A minibinder for Aeropyrum dephospho-CoA kinase

The starting design is a small helical protein that rests its first and third helices, plus a loop, against the GTP-dependent dephospho-CoA kinase from Aeropyrum. The structures and binding outcomes described here are computed estimates, and none has been measured.

Target sequence: MSVALSIPLLSLPEDMREALAAAAGPVYSGDRFRRQLLQTPCSGVACIGDYVSQACIATLSTAWTGPLILVVDGKTRRESWRDMVVPQGFRVHRVRSPPGSLSLEAYTTICKLMEEYGRHVVFVEGEEDLIALAALDCGIDWTVVYGLPGVGGVVVHRCLRKPGLENSSVLAFKPGTGVHHQSSP

Starting binder: MTDKEVKREILKLQERLFEVEDSKEEVKETLNKLKEVLESNPGYIDMRGMTELIIEAYEQMYFG

Folding the sequences together gives this model.
Amino acid sequence: MSVALSIPLLSLPEDMREALAAAAGPVYSGDRFRRQLLQTPCSGVACIGDYVSQACIATLSTAWTGPLILVVDGKTRRESWRDMVVPQGFRVHRVRSPPGSLSLEAYTTICKLMEEYGRHVVFVEGEEDLIALAALDCGIDWTVVYGLPGVGGVVVHRCLRKPGLENSSVLAFKPGTGVHHQSSP
Amino acid sequence: MTDKEVKREILKLQERLFEVEDSKEEVKETLNKLKEVLESNPGYIDMRGMTELIIEAYEQMYFG
């Protein structure tokens, strides 16, 4: 039996979610993608999405020693992680972010982890897509990476630009509360 | 305050909102402190807009 909880969140209209799916920065694939990660001018790399996170692990885990944050869907990642080797040194976290929204829990957690400069995996219960926007907003000294299905990886070196998000992106979010279903004990 | 110090203070206060969620008075106090951090640091751009929206979400939830 699920327990419904009211949580504060920021929601994003579906057409603005489609705008996020369009590149917010340069898109790379293959060797160019790997080179962008390895040659980051920033202090850390945050990779949002299951596919992109796997690519970031393959590219960075042994070849680069800086801070690394991986953000993945909890359901998919549980299945994927059974078959994958997780490099040592990663701390594991879980957050809730209802579909179509960015919860305060998710926003604050990502921003806090970017301040800690360690290596972390964040499992998202709900939808992880909007966490890229949180990382862009607060990741002052970070390279933020997310995937565009069928196209490649978007790579944004946040350390080279201000603001992290354009005003139009921020203004599209609506404050509110949402319902998150939590499994009963 | 440097940008990193402002970020840390904002996140500390956001985290406190989780800690005091059962007390409207402490939520209001924490939101006021968060507003003060933003007002005292007008040059801090990153996180400002999203933090203002978070404050509004909390105010709607607790104080309608």
């Amino acid at each position: 039996m699920s327990v419904a909880l009211s949580i504060p969140l920021l929601s994003l209209p579906e057409d603005m979610r489609e705008a996020l799916a369009a590149a917010a920065g340069p898109v790379y694939s293959g060797d160019r993608f790997r080179r962008q990660l390895l040659q980051t001018p920033c202090s850390g790399v945050a990779c949002i999405g299951d596919y992109v996170s796997q690519a970031c692990i393959a590219t960075l885990s042994t070849a680069w020693t800086g801070p690394l944050i991986l953000v993945v869907d909890g359901k998919t990642r549980r299945e994927s992680w059974r078959d994958m080797v997780v490099p040592q040194g990663f701390r594991v976290h879980r957050v809730r972010s209802p579909p179509g929204s960015l919860s305060l829990e998710a926003y604050t957690t990502i921003c806090k982890l970017m301040e800690e400069y360690g290596r972390h995996v964040v499992f998202v219960e709900g939808e992880e897509d909007l966490i890229a926007l949180a990382a862009l907003d607060c990741g002052i000294d970070w390279t933020v990476v997310y995937g565009l299905p069928g196209v490649g990886g978007v790579v944004v070196h946040r350390c080279l630009r201000k603001p992290g998000l354009e005003n139009s992106s921020v203004l599209a979010f609506k404050p509110g509360t949402g319902v998150h279903h939590q499994s009963s004990p | 305050m440097t940008d990193k110090e402002v970020k840390r203070e904002i996140l500390k206060l956001q985290e406190r909102l989780f800690e005091v969620e059962d007390s409207k008075e402490e939520v209001k106090e924490t939101l006021n402190k968060l507003k003060e951090v933003l007002e005292s640091n007008p040059g801090y751009i990153d996180m400002r807009g999203m933090t203002e929206l978070i404050i509004e979400a909390y105010e709607q939830m607790y104080f309608g």

The binder's first helix follows the target helix running from L104 to E115, with salt bridges to target K112 and E115. Its third helix covers a largely nonpolar patch around target P8, L10, Y107 and P175. Each trial mutates the parent, meaning the best design so far.

What does D46->Q do in the binder's loop? The ranking hardly moves. The amide still touches target I140 but gives up the aspartate's salt bridge to target R158, so that charge pair seems dispensable. The parent stays.

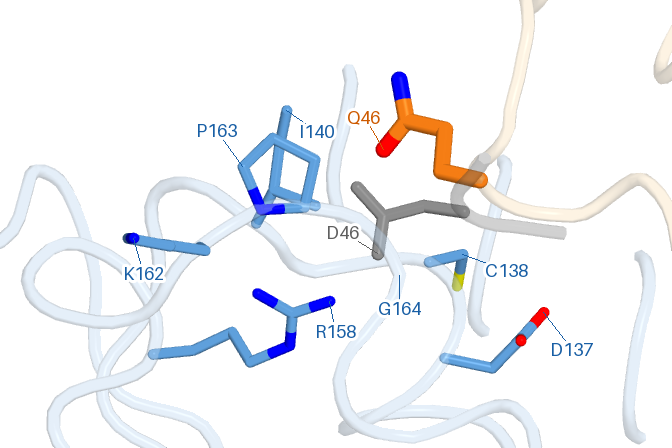
D46->Q near target I140 and R158, with the old side chain in gray, the new one in orange and target residues in blue. Here and below, any dashes link polar atoms that lie close in one sampled model; the description keeps to bonds found in a majority of the models.

How does F18->L fare on the first helix? It ranks higher and becomes the parent. Leucine meets the same target residues as phenylalanine, L104 and E105. It may fit them more comfortably, though the contacts alone do not explain the gain.

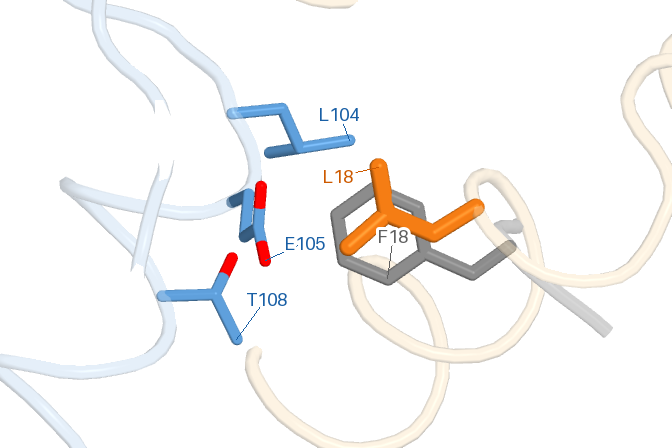
F18->L beside target L104, E105 and T108.

What about L53->T on the third helix? This is a predicted loss, and it is dropped. Threonine keeps target L10 but trades F173 for P175, while binder Q14 stops packing against target T108. A short, polar side chain that branches near the backbone may suit this nonpolar spot poorly.

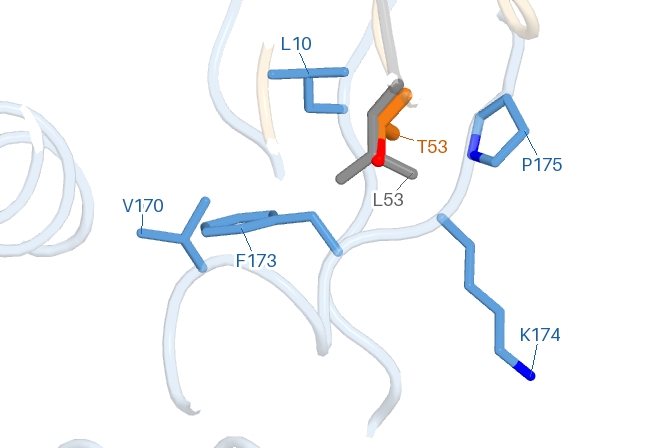
L53->T among target L10, F173 and P175.

What happens with D46->Q + I54->N? The pair is predicted to bind more tightly, and both are carried forward. Binder Q46 again gives up target R158, but now hydrogen-bonds to the backbone of C138. Binder N54 keeps target L104 and exchanges Y107 for L10. D46->Q made little difference on an earlier parent, which hints at position 54 or the combination, although an amide is no obvious match for two leucines.

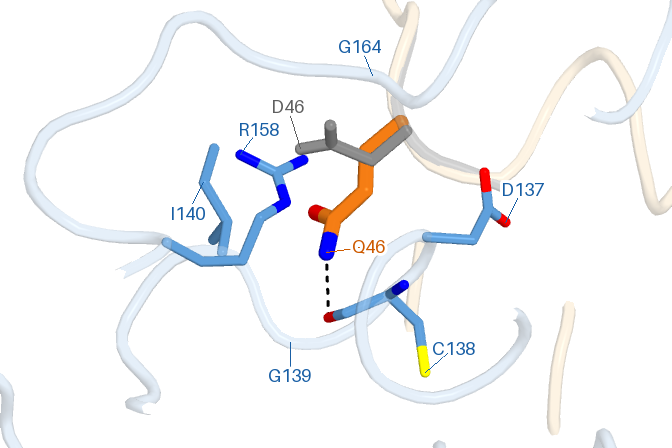
D46->Q near target C138, I140 and R158.

And Q14->W + M50->F? The design ranks far lower and is discarded. Tryptophan still lies against target L104 and T108 but loses glutamine's hydrogen bond to T108. Phenylalanine keeps methionine's target neighbors L10, Y107, D137 and F173, and adds L102 and V170. The lost bond or a rigid ring in place of a flexible chain could be responsible.

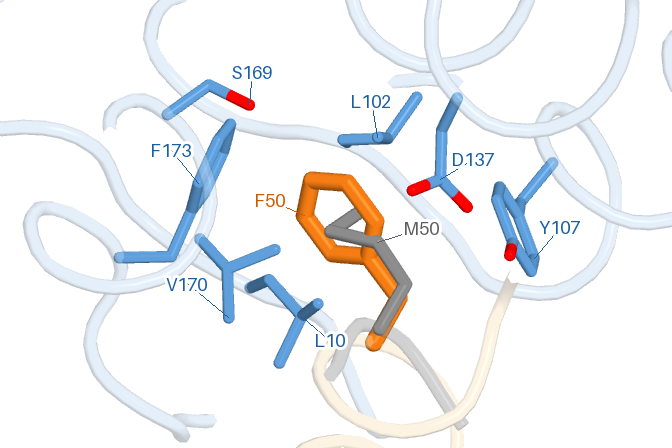
M50->F among target L10, L102, Y107, D137 and F173.

How does the third helix take N54->F + M61->Y? The result is a predicted gain, giving a new parent. Where asparagine touched target L10 and L104, phenylalanine also reaches L9, L102, S103 and Y107. Tyrosine keeps methionine's contacts with target S6, I7, P8 and T177 and adds a hydrogen bond to the S6 backbone. Fuller packing plausibly helps, but this trial cannot divide the credit.

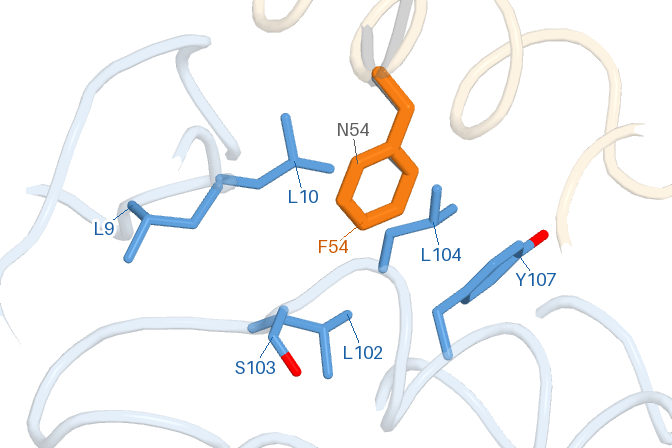
N54->F among target L9, L10, L102, S103, L104 and Y107.

What comes of L18->Y? It is predicted to be tolerated, with no advantage, so leucine stays. Tyrosine adds target T108 to L104 and E105, while binder Q46 and M50 lose their packing on target C138 and D137, respectively. Ring size alone therefore seems an unlikely reason for leucine outranking phenylalanine.

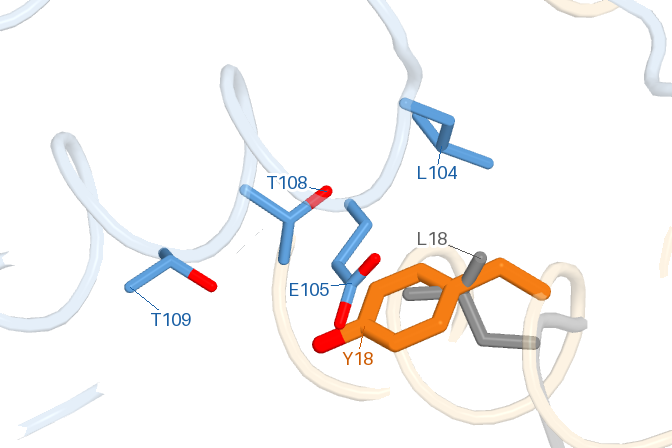
L18->Y beside target L104, E105 and T108.

Where does M50->R + L53->Y land? It ranks far below the parent and is dropped. Arginine gains a salt bridge to target D137 and hydrogen bonds to Y107 and the D137 backbone, but abandons L10, V170 and F173. Tyrosine leaves target L10 and F173 for P175 and L171, hydrogen-bonding to the latter's backbone. The new polar bonds apparently cannot make up for the lost nonpolar packing.

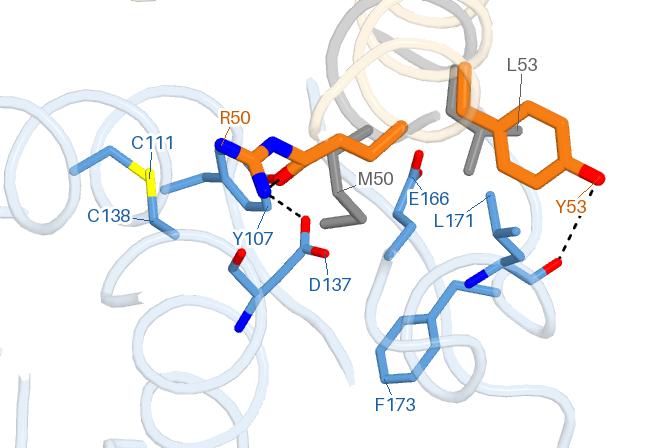
M50->R + L53->Y near target Y107, D137, L171 and F173.

What is the effect of E56->I + Y61->K? The two designs rank about level, and the parent is kept. Isoleucine touches target P175 just as glutamate did. Lysine retains target P8, T177 and the S6 backbone hydrogen bond, while losing the packing on S6 and I7. A ring at binder position 61 appears optional.

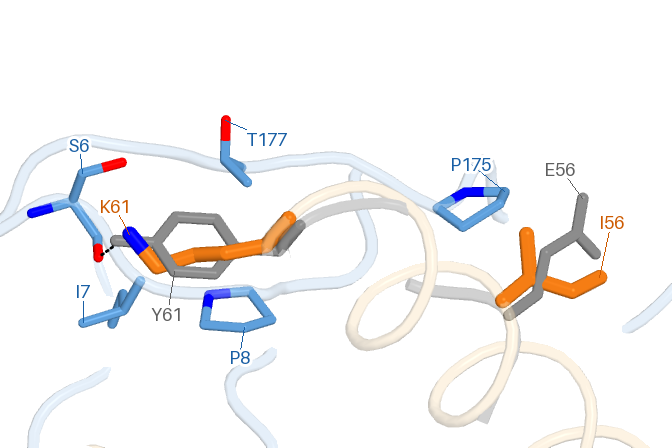
E56->I + Y61->K near target S6, P8, P175 and T177.

How does L18->W + M50->K turn out? It is predicted to be severely damaging and is set aside. No reliable bound arrangement emerges, so there are no new contacts to compare. Placing a charge where methionine met target L10, V170 and F173 could be costly, but the bulky tryptophan may contribute too.

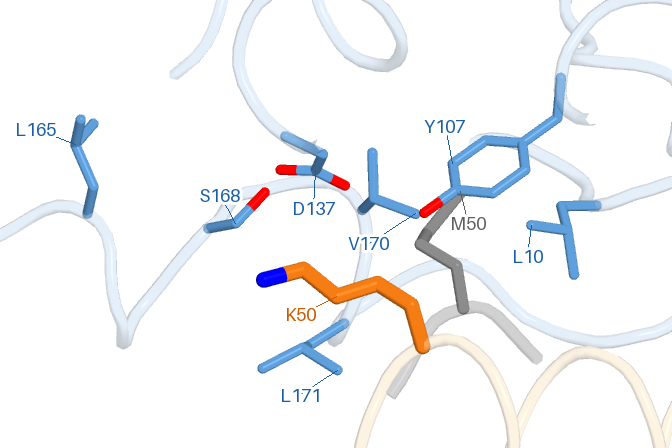
M50->K with target L10, Y107, D137 and V170.

What follows from E15->D on the first helix? The prediction is essentially unchanged, and glutamate stays. The shorter acid still forms the salt bridge with target K112, suggesting that either length serves.

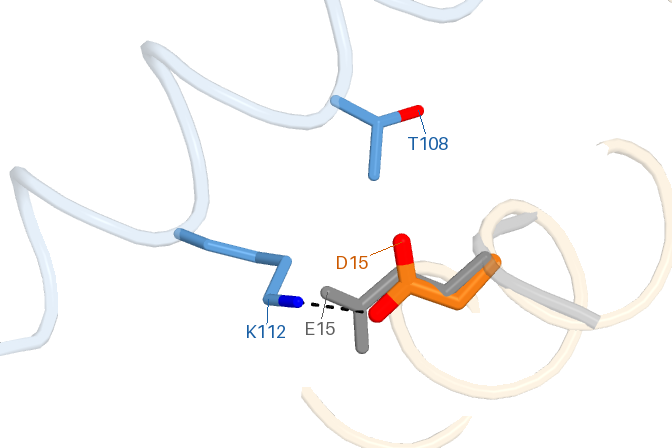
E15->D beside target T108 and K112.

What about Q14->N + L53->R? This ranks alongside the parent without replacing it. Asparagine loses target Y107 but preserves the hydrogen bond to T108. Arginine keeps target L10, adds V170 and swaps packing on F173 for a hydrogen bond to its backbone. Its long hydrocarbon stem may stand in for leucine.

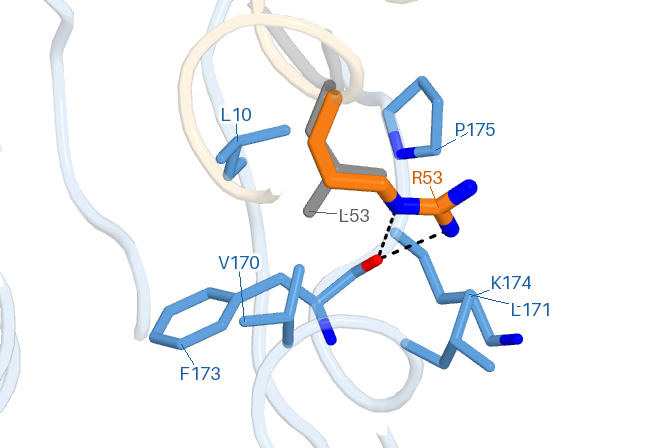
L53->R near target L10, V170 and F173.

How does E15->D + F54->Q compare? It brings a large predicted loss and is rejected. Aspartate holds the salt bridge to target K112, whereas glutamine retains only L10 and L104 from the ring's broad target footprint. Since E15->D alone was neutral on this parent, losing F54 is the likely cause.

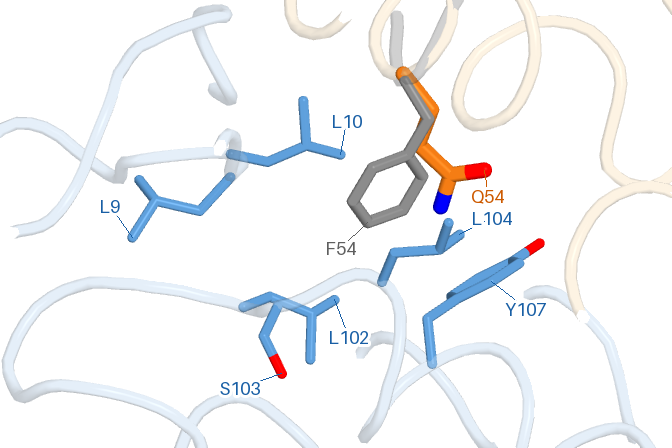
F54->Q among target L9, L10, L102, S103, L104 and Y107.

What does L53->F + Q60->H do? The pair is predicted to bind more weakly, so the parent stands. Phenylalanine adds target V170 and L171 to L10 and F173. Glutamine only grazed target P175, and histidine finds no lasting partner. The ring may fit awkwardly, but the contacts give no clear cause and neither mutation is isolated.

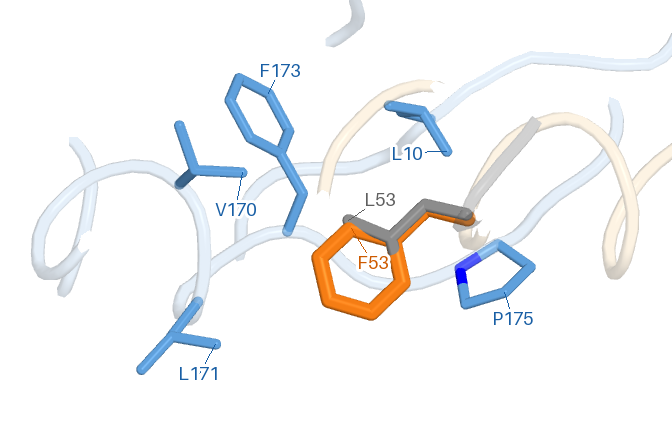
L53->F among target L10, V170, L171 and F173.

And L18->Y + Y58->F? There is no appreciable predicted change, and neither is kept. Binder Y18 again reaches target T108. Binder F58 meets target P8 and L104 as tyrosine did, so the hydroxyl seems unnecessary.

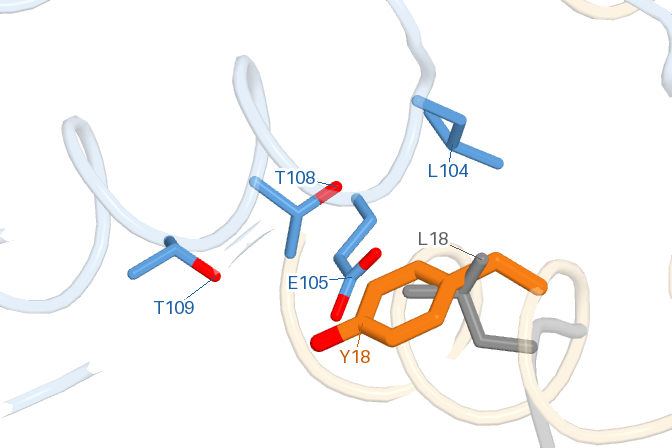
L18->Y with target L104, E105, T108 and T109.

The best design carries F18->L + D46->Q + I54->F + M61->Y. It ranks far above the start, with a confidently predicted interface.

Final binder: MTDKEVKREILKLQERLLEVEDSKEEVKETLNKLKEVLESNPGYIQMRGMTELFIEAYEQYYFG

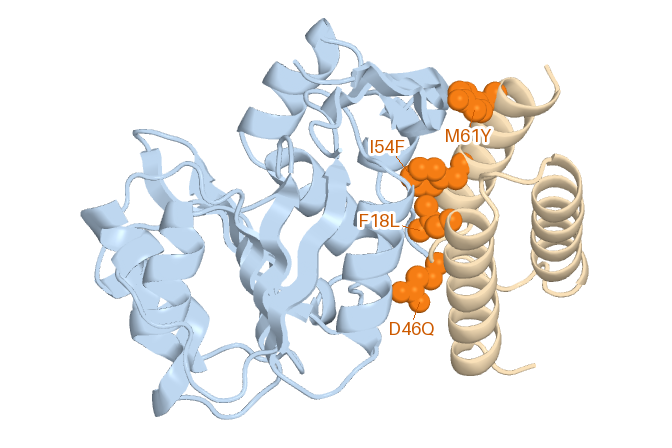
The final complex, with the target in pale blue, the binder in pale orange and side chains that differ from the start as orange spheres.

The predictions favor a binder that covers the target's nonpolar patch around L10, L104 and Y107, with phenylalanine at binder position 54 and methionine at 50. Every replacement of M50, aromatic or positively charged, came with a large predicted loss, though always beside a second mutation. Leucine suits binder position 53, where arginine appears tolerated but designs with threonine or a ring rank lower.

Around that center, the predictions favor leucine or tyrosine at binder position 18 and an amide at 14 that can hydrogen-bond to target T108. The best design also pairs binder K7 with target E115 and an acid at 15 with target K112, while binder Q46 and Y61 bond to the target backbone. Binder positions 56, 58 and 61 appear to allow some variety. The main thing to avoid is giving up central packing for polar contacts.